Interviewer: The target is a DUF1841 family protein from Sphaerisporangium: MIWKRRRAPSLVDLARKWKPDPAYDYSLGVRDILWEEVPEARAAINALEGVEPGGSPVPVPQDNPYMYFLHIWEALFLPALEAGDLPILRKLMQAFERILAMGSEIVDESFEMMFLKELRRRVDTFGHSYGPLVRQKVLVESP

The starting design is a 78-residue minibinder: MFLTKKQKISHTKIMKLIKKKFPKKTIEILLKISEEELEEIIIKKFDEILEEVEPEDYKLVVNDYYSVKKYIESLRKQ

Predicted complex (target, then binder):
């Protein structure tokens, strides 16, 4: 399509009507905690936010915590478990405690969907590194 | 709050539009201009993005506008 005739409302008019989505703030909170606590996660966060060498430097954050968890799962969590990389794993556990401390049901559900099964599977070999909030979730019996 | 499958596809499209509107050279210029010029240019680029998306996605564009604005403002304060 070379030409559109539809006239969108102006950004200024829309911004007057809409506050930032609260779920977006929770997702940004997860993103910022990972960025701060786990420097090794920054490459994965950049990839998710569309930041690449030679391209636009502008990050486009996700408004869904699950997307940040999925990319961290694939890029850091599983590889660190397989390699026994305790420094990365400890940083991840520290980040997880801060994330769970946010007290967000949305964040907690996303976290559980992504990490809980593997954390339970690994409790005998890695459970001493779990913080209290992660441990509490691991010990709750599944229905 | 989760995006629907359709919203995830739309957000990927919006991300690509934003990257096209804000290449590195554009960011370099935006760091050097006045705050009034900066605001005007960011708004104009997002008005252009709004013309390329469906009304159901306008809120996603507004959310990304706030994020991009915050990012550029943070770079200017370095």
């Amino acid at each position: 399509m070379i030409w559109k005739r539809r006239r969108a409302p102006s950004l200024v008019d829309l911004a007057r009507k809409w506050k930032p989505d609260p779920a977006y703030d929770y997702s940004l909170g997860v993103r910022d905690i990972l960025w701060e606590e786990v420097p090794e996660a920054r490459a994965a966060i950049n990839a998710l936010e569309g930041v690449e060498p030679g391209g636009s430097p502008v990050p486009v954050p996700q408004d869904n915590p699950y997307m940040y968890f999925l990319h961290i799962w694939e890029a850091l969590f599983l590889p660190a478990l397989e390699a026994g990389d305790l420094p990365i794993l400890r940083k991840l556990m520290q980040a997880f405690e801060r994330i769970l401390a946010m007290g967000s049901e949305i964040v907690d559900e996303s976290f559980e969907m992504m990490f809980l099964k593997e954390l339970r599977r690994r409790v005998d070999t890695f459970g001493h590194s779990y913080g209290p909030l992660v441990r509490q979730k691991v010990l709750v019996e599944s229905p | 709050m989760f995006l629907t499958k359709k919203q995830k596809i739309s957000h990927t499209k919006i991300m690509k539009l934003i990257k096209k509107k804000f290449p590195k050279k554009t960011i370099e210029i935006l760091l050097k201009i006045s705050e009034e010029e900066l605001e005007e240019i960011i708004i104009k680029k997002f008005d252009e993005i709004l013309e390329e998306v469906e009304p159901e996605d306008y809120k996603l564009v507004v959310n990304d506008y706030y994020s991009v604005k915050k990012y550029i403002e943070s770079l200017r304060k370095q």

How does it sit?

Designer: Its helices 3 and 4 meet the target's Leu11, Leu14 and Trp18, while helices 1, 2 and 4 gather around the target loop from Ser56 to Pro61. All structures and binding effects here are inferred by computation, not observed.

Interviewer: In helix 1, binder His11 grazes target Val60, Pro61 and Gln62. Does H11R enhance affinity?

Designer: Yes, predicted affinity is enhanced. Arg11 hydrogen-bonds to the backbone of target Pro61, probably thanks to its longer reach. This mutant becomes the parent, the design that further changes build on.

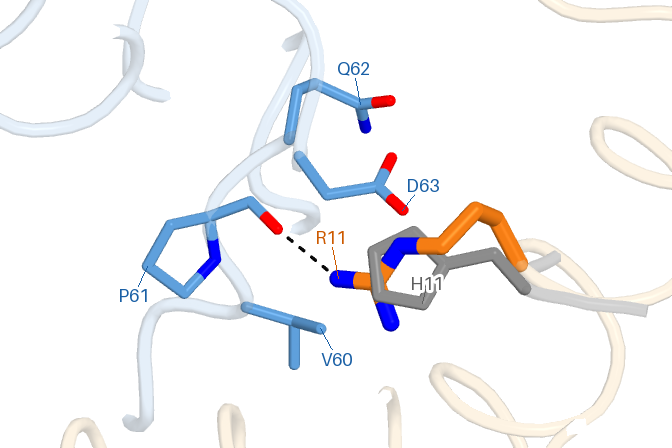
H11R, with the old side chain gray, the new one orange, and target Val60, Pro61, Gln62 and Asp63 blue. Here and below, any dashes link polar atoms that lie close in one sampled model; the text counts only contacts that most of the models share.

Interviewer: The binder's loop residue Phe2 rests against target Tyr66 and Met113. Does F2I raise binding?

Designer: It doesn't; predicted binding is flat, so the parent stays. Ile2 finds no steady partner, but binder Met1 picks up target Met113, perhaps compensating.

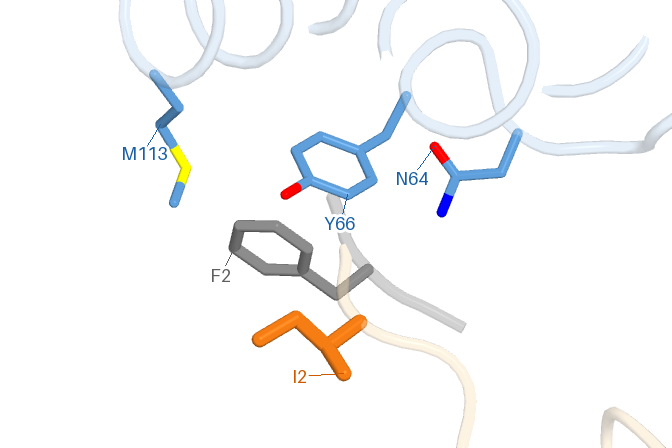
F2I with target Asn64, Tyr66 and Met113.

Interviewer: In helix 4, binder Ser67 touches target Pro61. How does S67F affect affinity?

Designer: Computed affinity increases, making this the new parent. Phe67 contacts target Leu28, Pro59 and Pro61, so the ring plausibly covers a nonpolar patch too broad for serine.

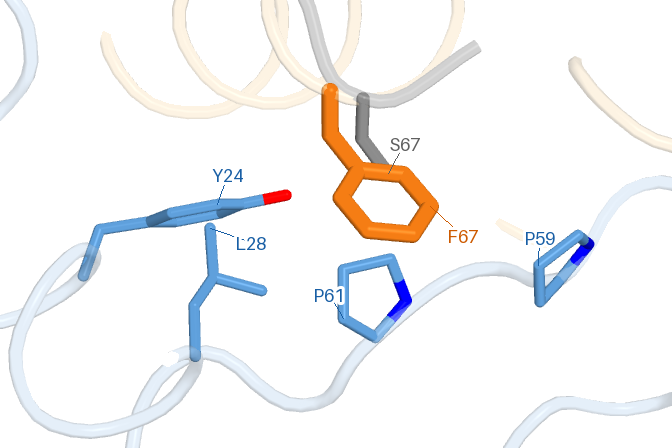
S67F with target Tyr24, Leu28, Pro59 and Pro61.

Interviewer: Binder Glu73, also in helix 4, has no steady target contact. Does E73K improve on the parent?

Designer: No, predicted affinity is comparable, and the change is dropped. Lys73 also lacks a partner, which may explain why reversing the charge matters little.

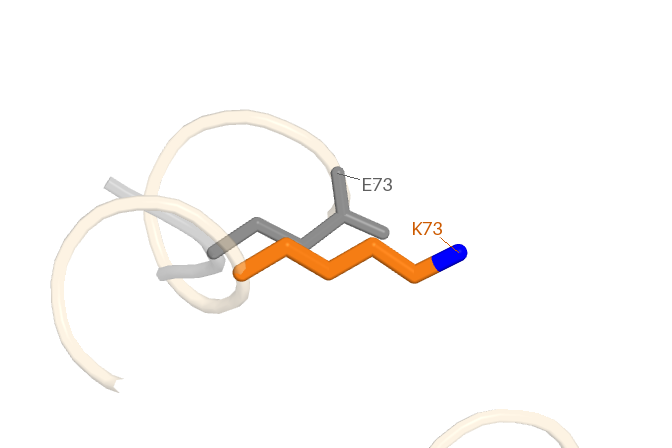
E73K, with no target residue close enough to draw.

Interviewer: On the same helix, binder Tyr66 brushes target Ala15 and Trp18. Say whether Y66N raises binding.

Designer: It doesn't; modelled binding is level, and tyrosine stays. Asn66 makes no lasting contact, suggesting that the ring's light touch contributes little.

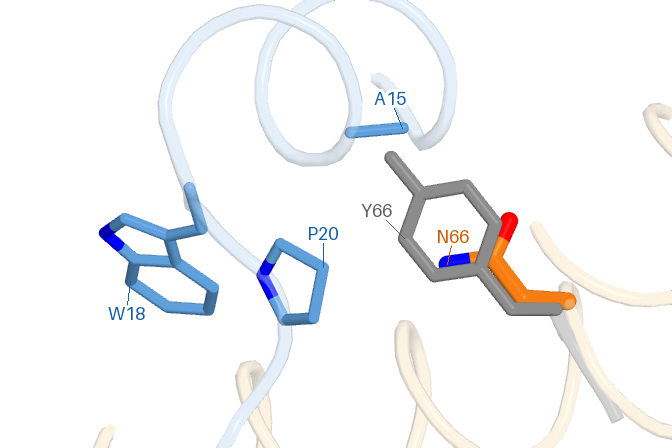
Y66N with target Ala15, Trp18 and Pro20.

Interviewer: The binder's loop residue Pro23 skims target Ser56 and Pro57. What is the effect of P23K?

Designer: There is no discernible effect on predicted affinity, so proline remains. Lys23 skims the same pair, and this edge position apparently doesn't need proline's rigidity.

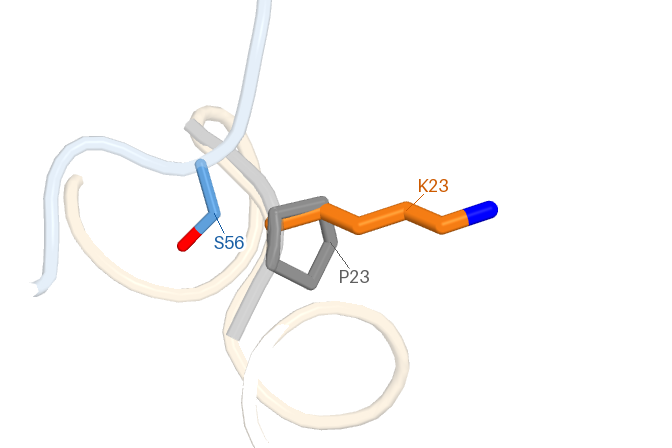
P23K with target Ser56.

Interviewer: Next door, binder Phe22 lies against target Val58, and its backbone hydrogen-bonds to target Ser56. Does F22H enhance affinity?

Designer: No, predicted affinity is greatly diminished, and the parent stands. His22 only grazes Val58, the hydrogen bond disappears, and the binder shifts, losing contacts at its Phe2 and Leu3. The larger, nonpolar phenyl ring probably helps hold the whole arrangement in place.

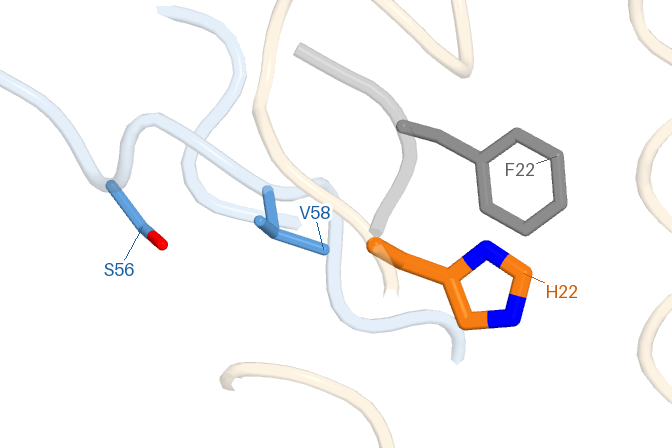
F22H with target Ser56 and Val58.

Interviewer: Binder Phe67 covers target Leu28, Pro59 and Pro61. Does F67I raise binding?

Designer: It doesn't; it sharply lowers predicted binding and is discarded. Ile67 touches target Tyr24, Leu28 and Pro61 but misses Pro59. Hydrophobicity alone seems insufficient without the ring's reach.

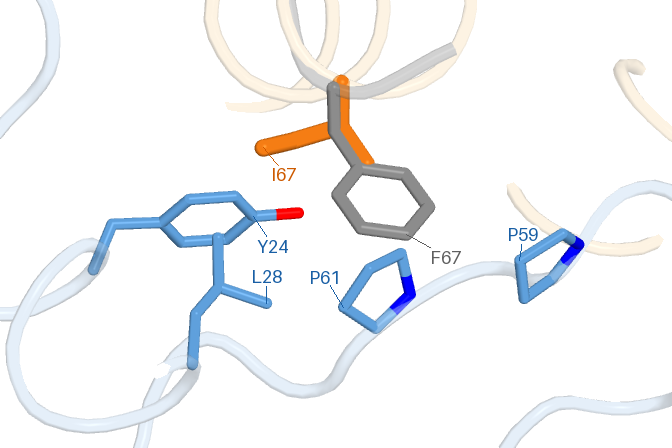
F67I with target Tyr24, Leu28, Pro59 and Pro61.

Interviewer: Binder Glu52, in helix 3, has no stable partner on the target. Evaluate E52D.

Designer: Computed affinity shows no discernible difference, so glutamate stays. Asp52 keeps the charge and likewise makes no steady contact, presumably leaving the interface as it is.

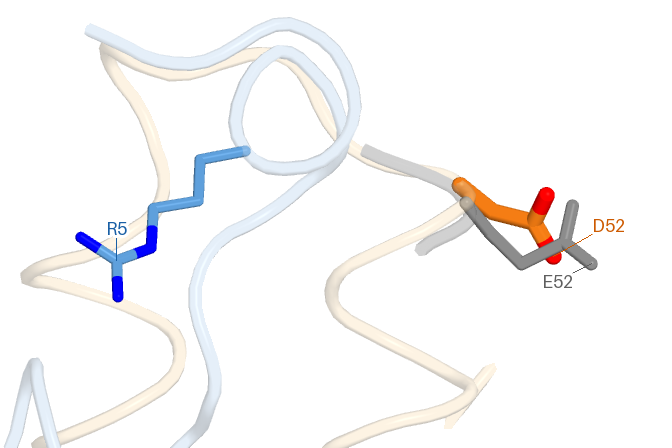
E52D with target Arg5.

Interviewer: In helix 4, binder Val62 nestles against target Leu14, Ala15 and Trp18. Does the V62F mutant bind more tightly than the parent?

Designer: No, it is predicted to bind far more weakly, so valine stays. Phe62 keeps those partners and adds target Lys19 and Pro20, but contacts elsewhere go, including binder Tyr58 against target Leu14. The bulky ring may wedge apart a snug fit.

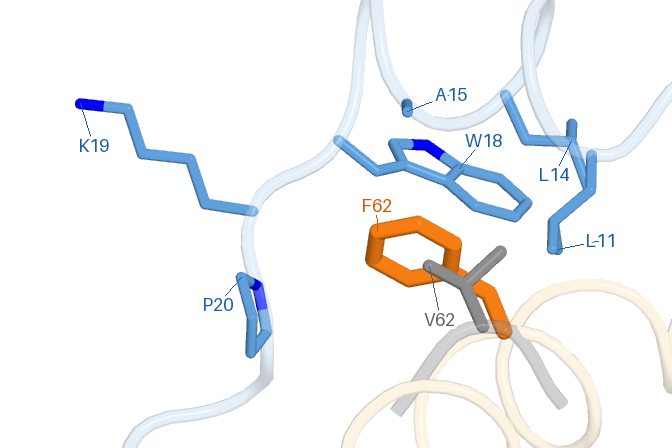
V62F with target Leu11, Leu14, Ala15, Trp18, Lys19 and Pro20.

Interviewer: Binder Ile18, in helix 1, leans on target Val60. Does I18T raise binding?

Designer: It doesn't; expected binding is flat, and isoleucine remains. Thr18 still meets Val60, perhaps through its methyl group, while binder Lys19 trades a hydrogen bond to the target backbone at Glu49 for one at Ser56.

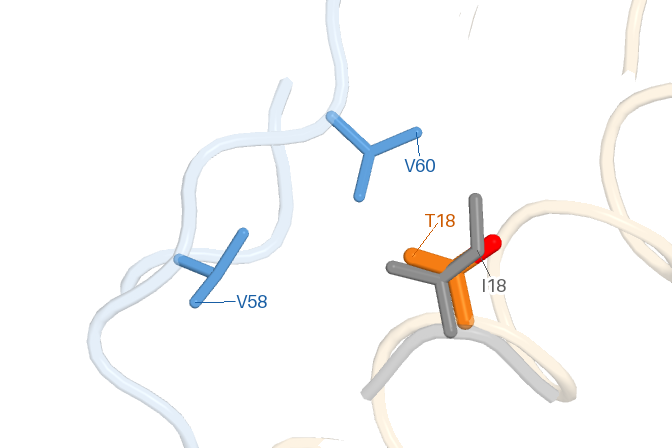
I18T with target Val58 and Val60.

Interviewer: Binder Tyr71, in helix 4, hydrogen-bonds to the backbone of target Pro57 and lies along Val58 and Pro59. What does Y71H do?

Designer: Predicted affinity decreases, so tyrosine is kept. His71 retains only the Pro59 contact, probably because it is too short to reach where tyrosine's hydroxyl does.

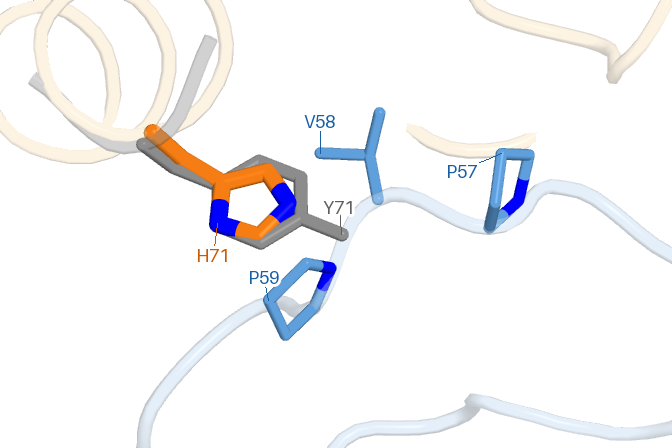
Y71H with target Pro57, Val58 and Pro59.

Interviewer: At the binder's N-terminus, Met1 touches target Asn64 and Ile106. Does M1S enhance affinity?

Designer: No, modelled affinity is comparable, and the parent is unchanged. Ser1 meets target Glu109 instead, and binder Phe2 loses target Met113. These terminal contacts seem to count for little.

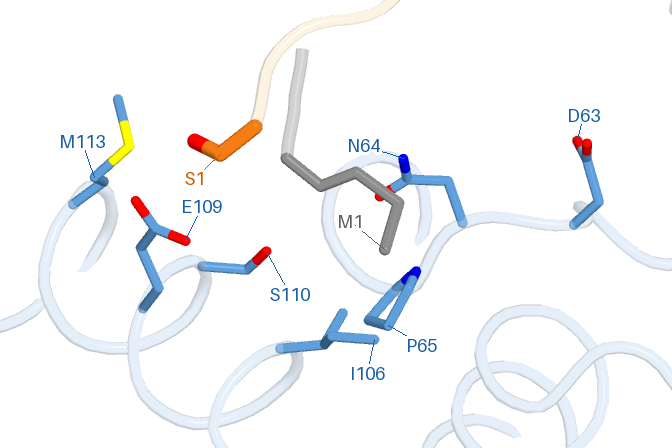
M1S with target residues including Asn64, Ile106, Glu109 and Met113.

Interviewer: Return to binder Phe67, over target Leu28, Pro59 and Pro61. Say whether F67A raises binding.

Designer: It doesn't; predicted binding falls steeply, and phenylalanine stays. Ala67 touches target Tyr24 and Pro61, but a lone methyl group likely leaves Leu28 and Pro59 poorly covered.

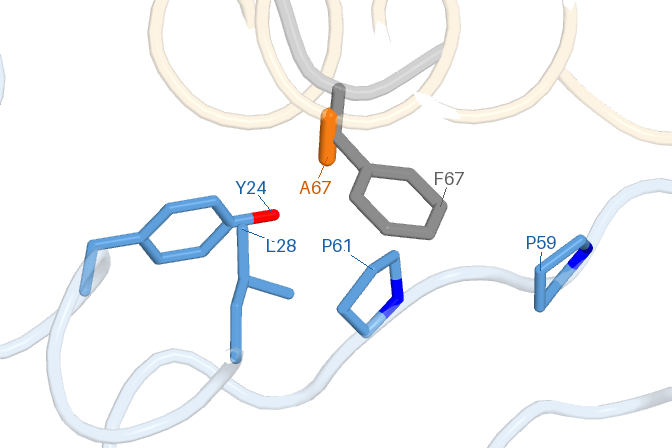
F67A with target Tyr24, Leu28, Pro59 and Pro61.

Interviewer: Binder Asn63, in helix 4, sits against target Tyr24. How does N63S affect affinity?

Designer: Predicted affinity increases, and this mutant becomes the parent. Ser63 keeps Tyr24 and adds a hydrogen bond to target Trp18. Its short side chain seems to place the hydroxyl well, outweighing a lost contact between binder Lys59 and target Asp21.

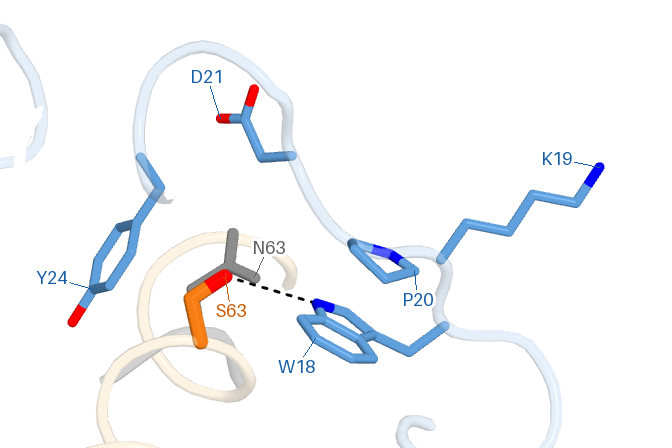
N63S with target Trp18, Lys19, Pro20, Asp21 and Tyr24.

Interviewer: In this parent, binder Phe67 still spans target Leu28, Pro59 and Pro61. Does F67L enhance affinity?

Designer: No, computed affinity is much diminished, and the change is dropped. Leu67 keeps Leu28 and Pro61 but, like serine, isoleucine and alanine, misses Pro59. That suggests the flat ring matters because it spans all three.

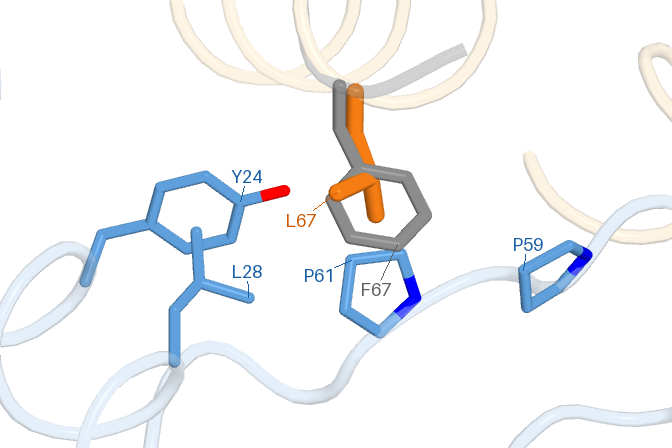
F67L with target Tyr24, Leu28, Pro59 and Pro61.

Interviewer: Early in helix 4, binder Tyr58 rests on target Pro9 and Leu14. Does Y58I raise binding?

Designer: It doesn't; it lowers predicted binding, so tyrosine stays. Ile58 has the same partners, so its own contacts don't explain the drop. Binder Phe46 loses target Leu11 and binder Val62 loses target Ala15, which may mean looser packing nearby.

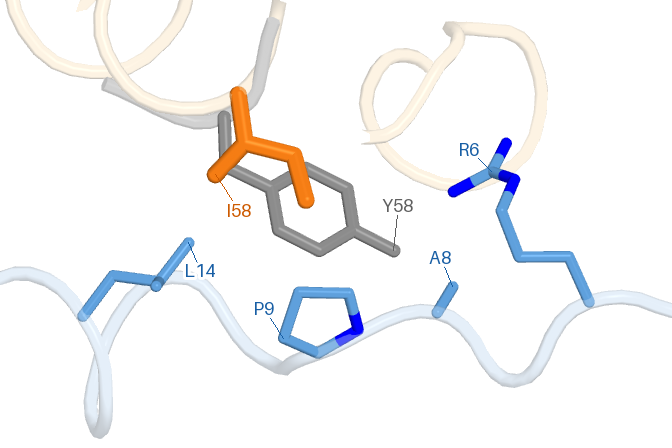
Y58I with target Arg6, Ala8, Pro9 and Leu14.

Interviewer: Which design comes out best overall?

Designer: H11R+S67F+N63S, which has a confidently modelled interface and is predicted to bind far better than the start: MFLTKKQKISRTKIMKLIKKKFPKKTIEILLKISEEELEEIIIKKFDEILEEVEPEDYKLVVSDYYFVKKYIESLRKQ

In this complex, binder Arg11 also forms a salt bridge with target Asp63.

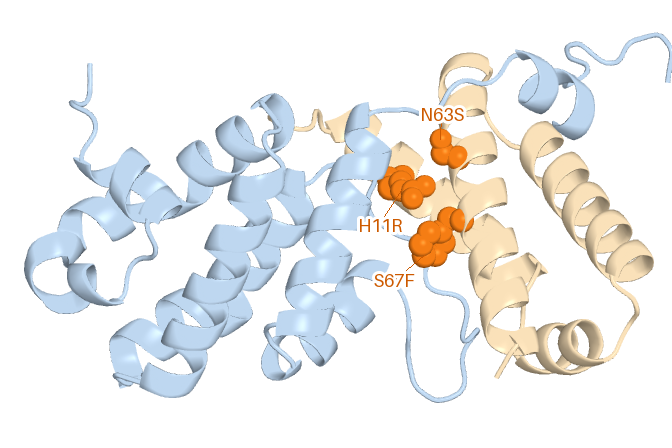
The final complex, with the target pale blue, the binder pale orange, and the side chains of H11R+S67F+N63S as orange spheres.

Interviewer: What does this target want from a binder?

Designer: The predictions favor aromatic side chains around the target's proline-rich loop: binder Phe22 against Val58, binder Phe67 across Pro59, Pro61 and nearby Leu28, and binder Tyr71 bonded to the Pro57 backbone. Against the target helix carrying Leu14, they favor a compact valine at binder position 62 and tyrosine at 58. They also favor polar groups of suitable length: a long arginine at binder position 11 for target Pro61 and Asp63, and a short serine at 63 for target Trp18.

They argue against histidine at binder positions 22 and 71, small or aliphatic residues at 67, a bulky ring at 62 and isoleucine at 58. The changes tried at binder positions 1, 2, 18, 23, 52, 66 and 73 leave predicted binding about the same.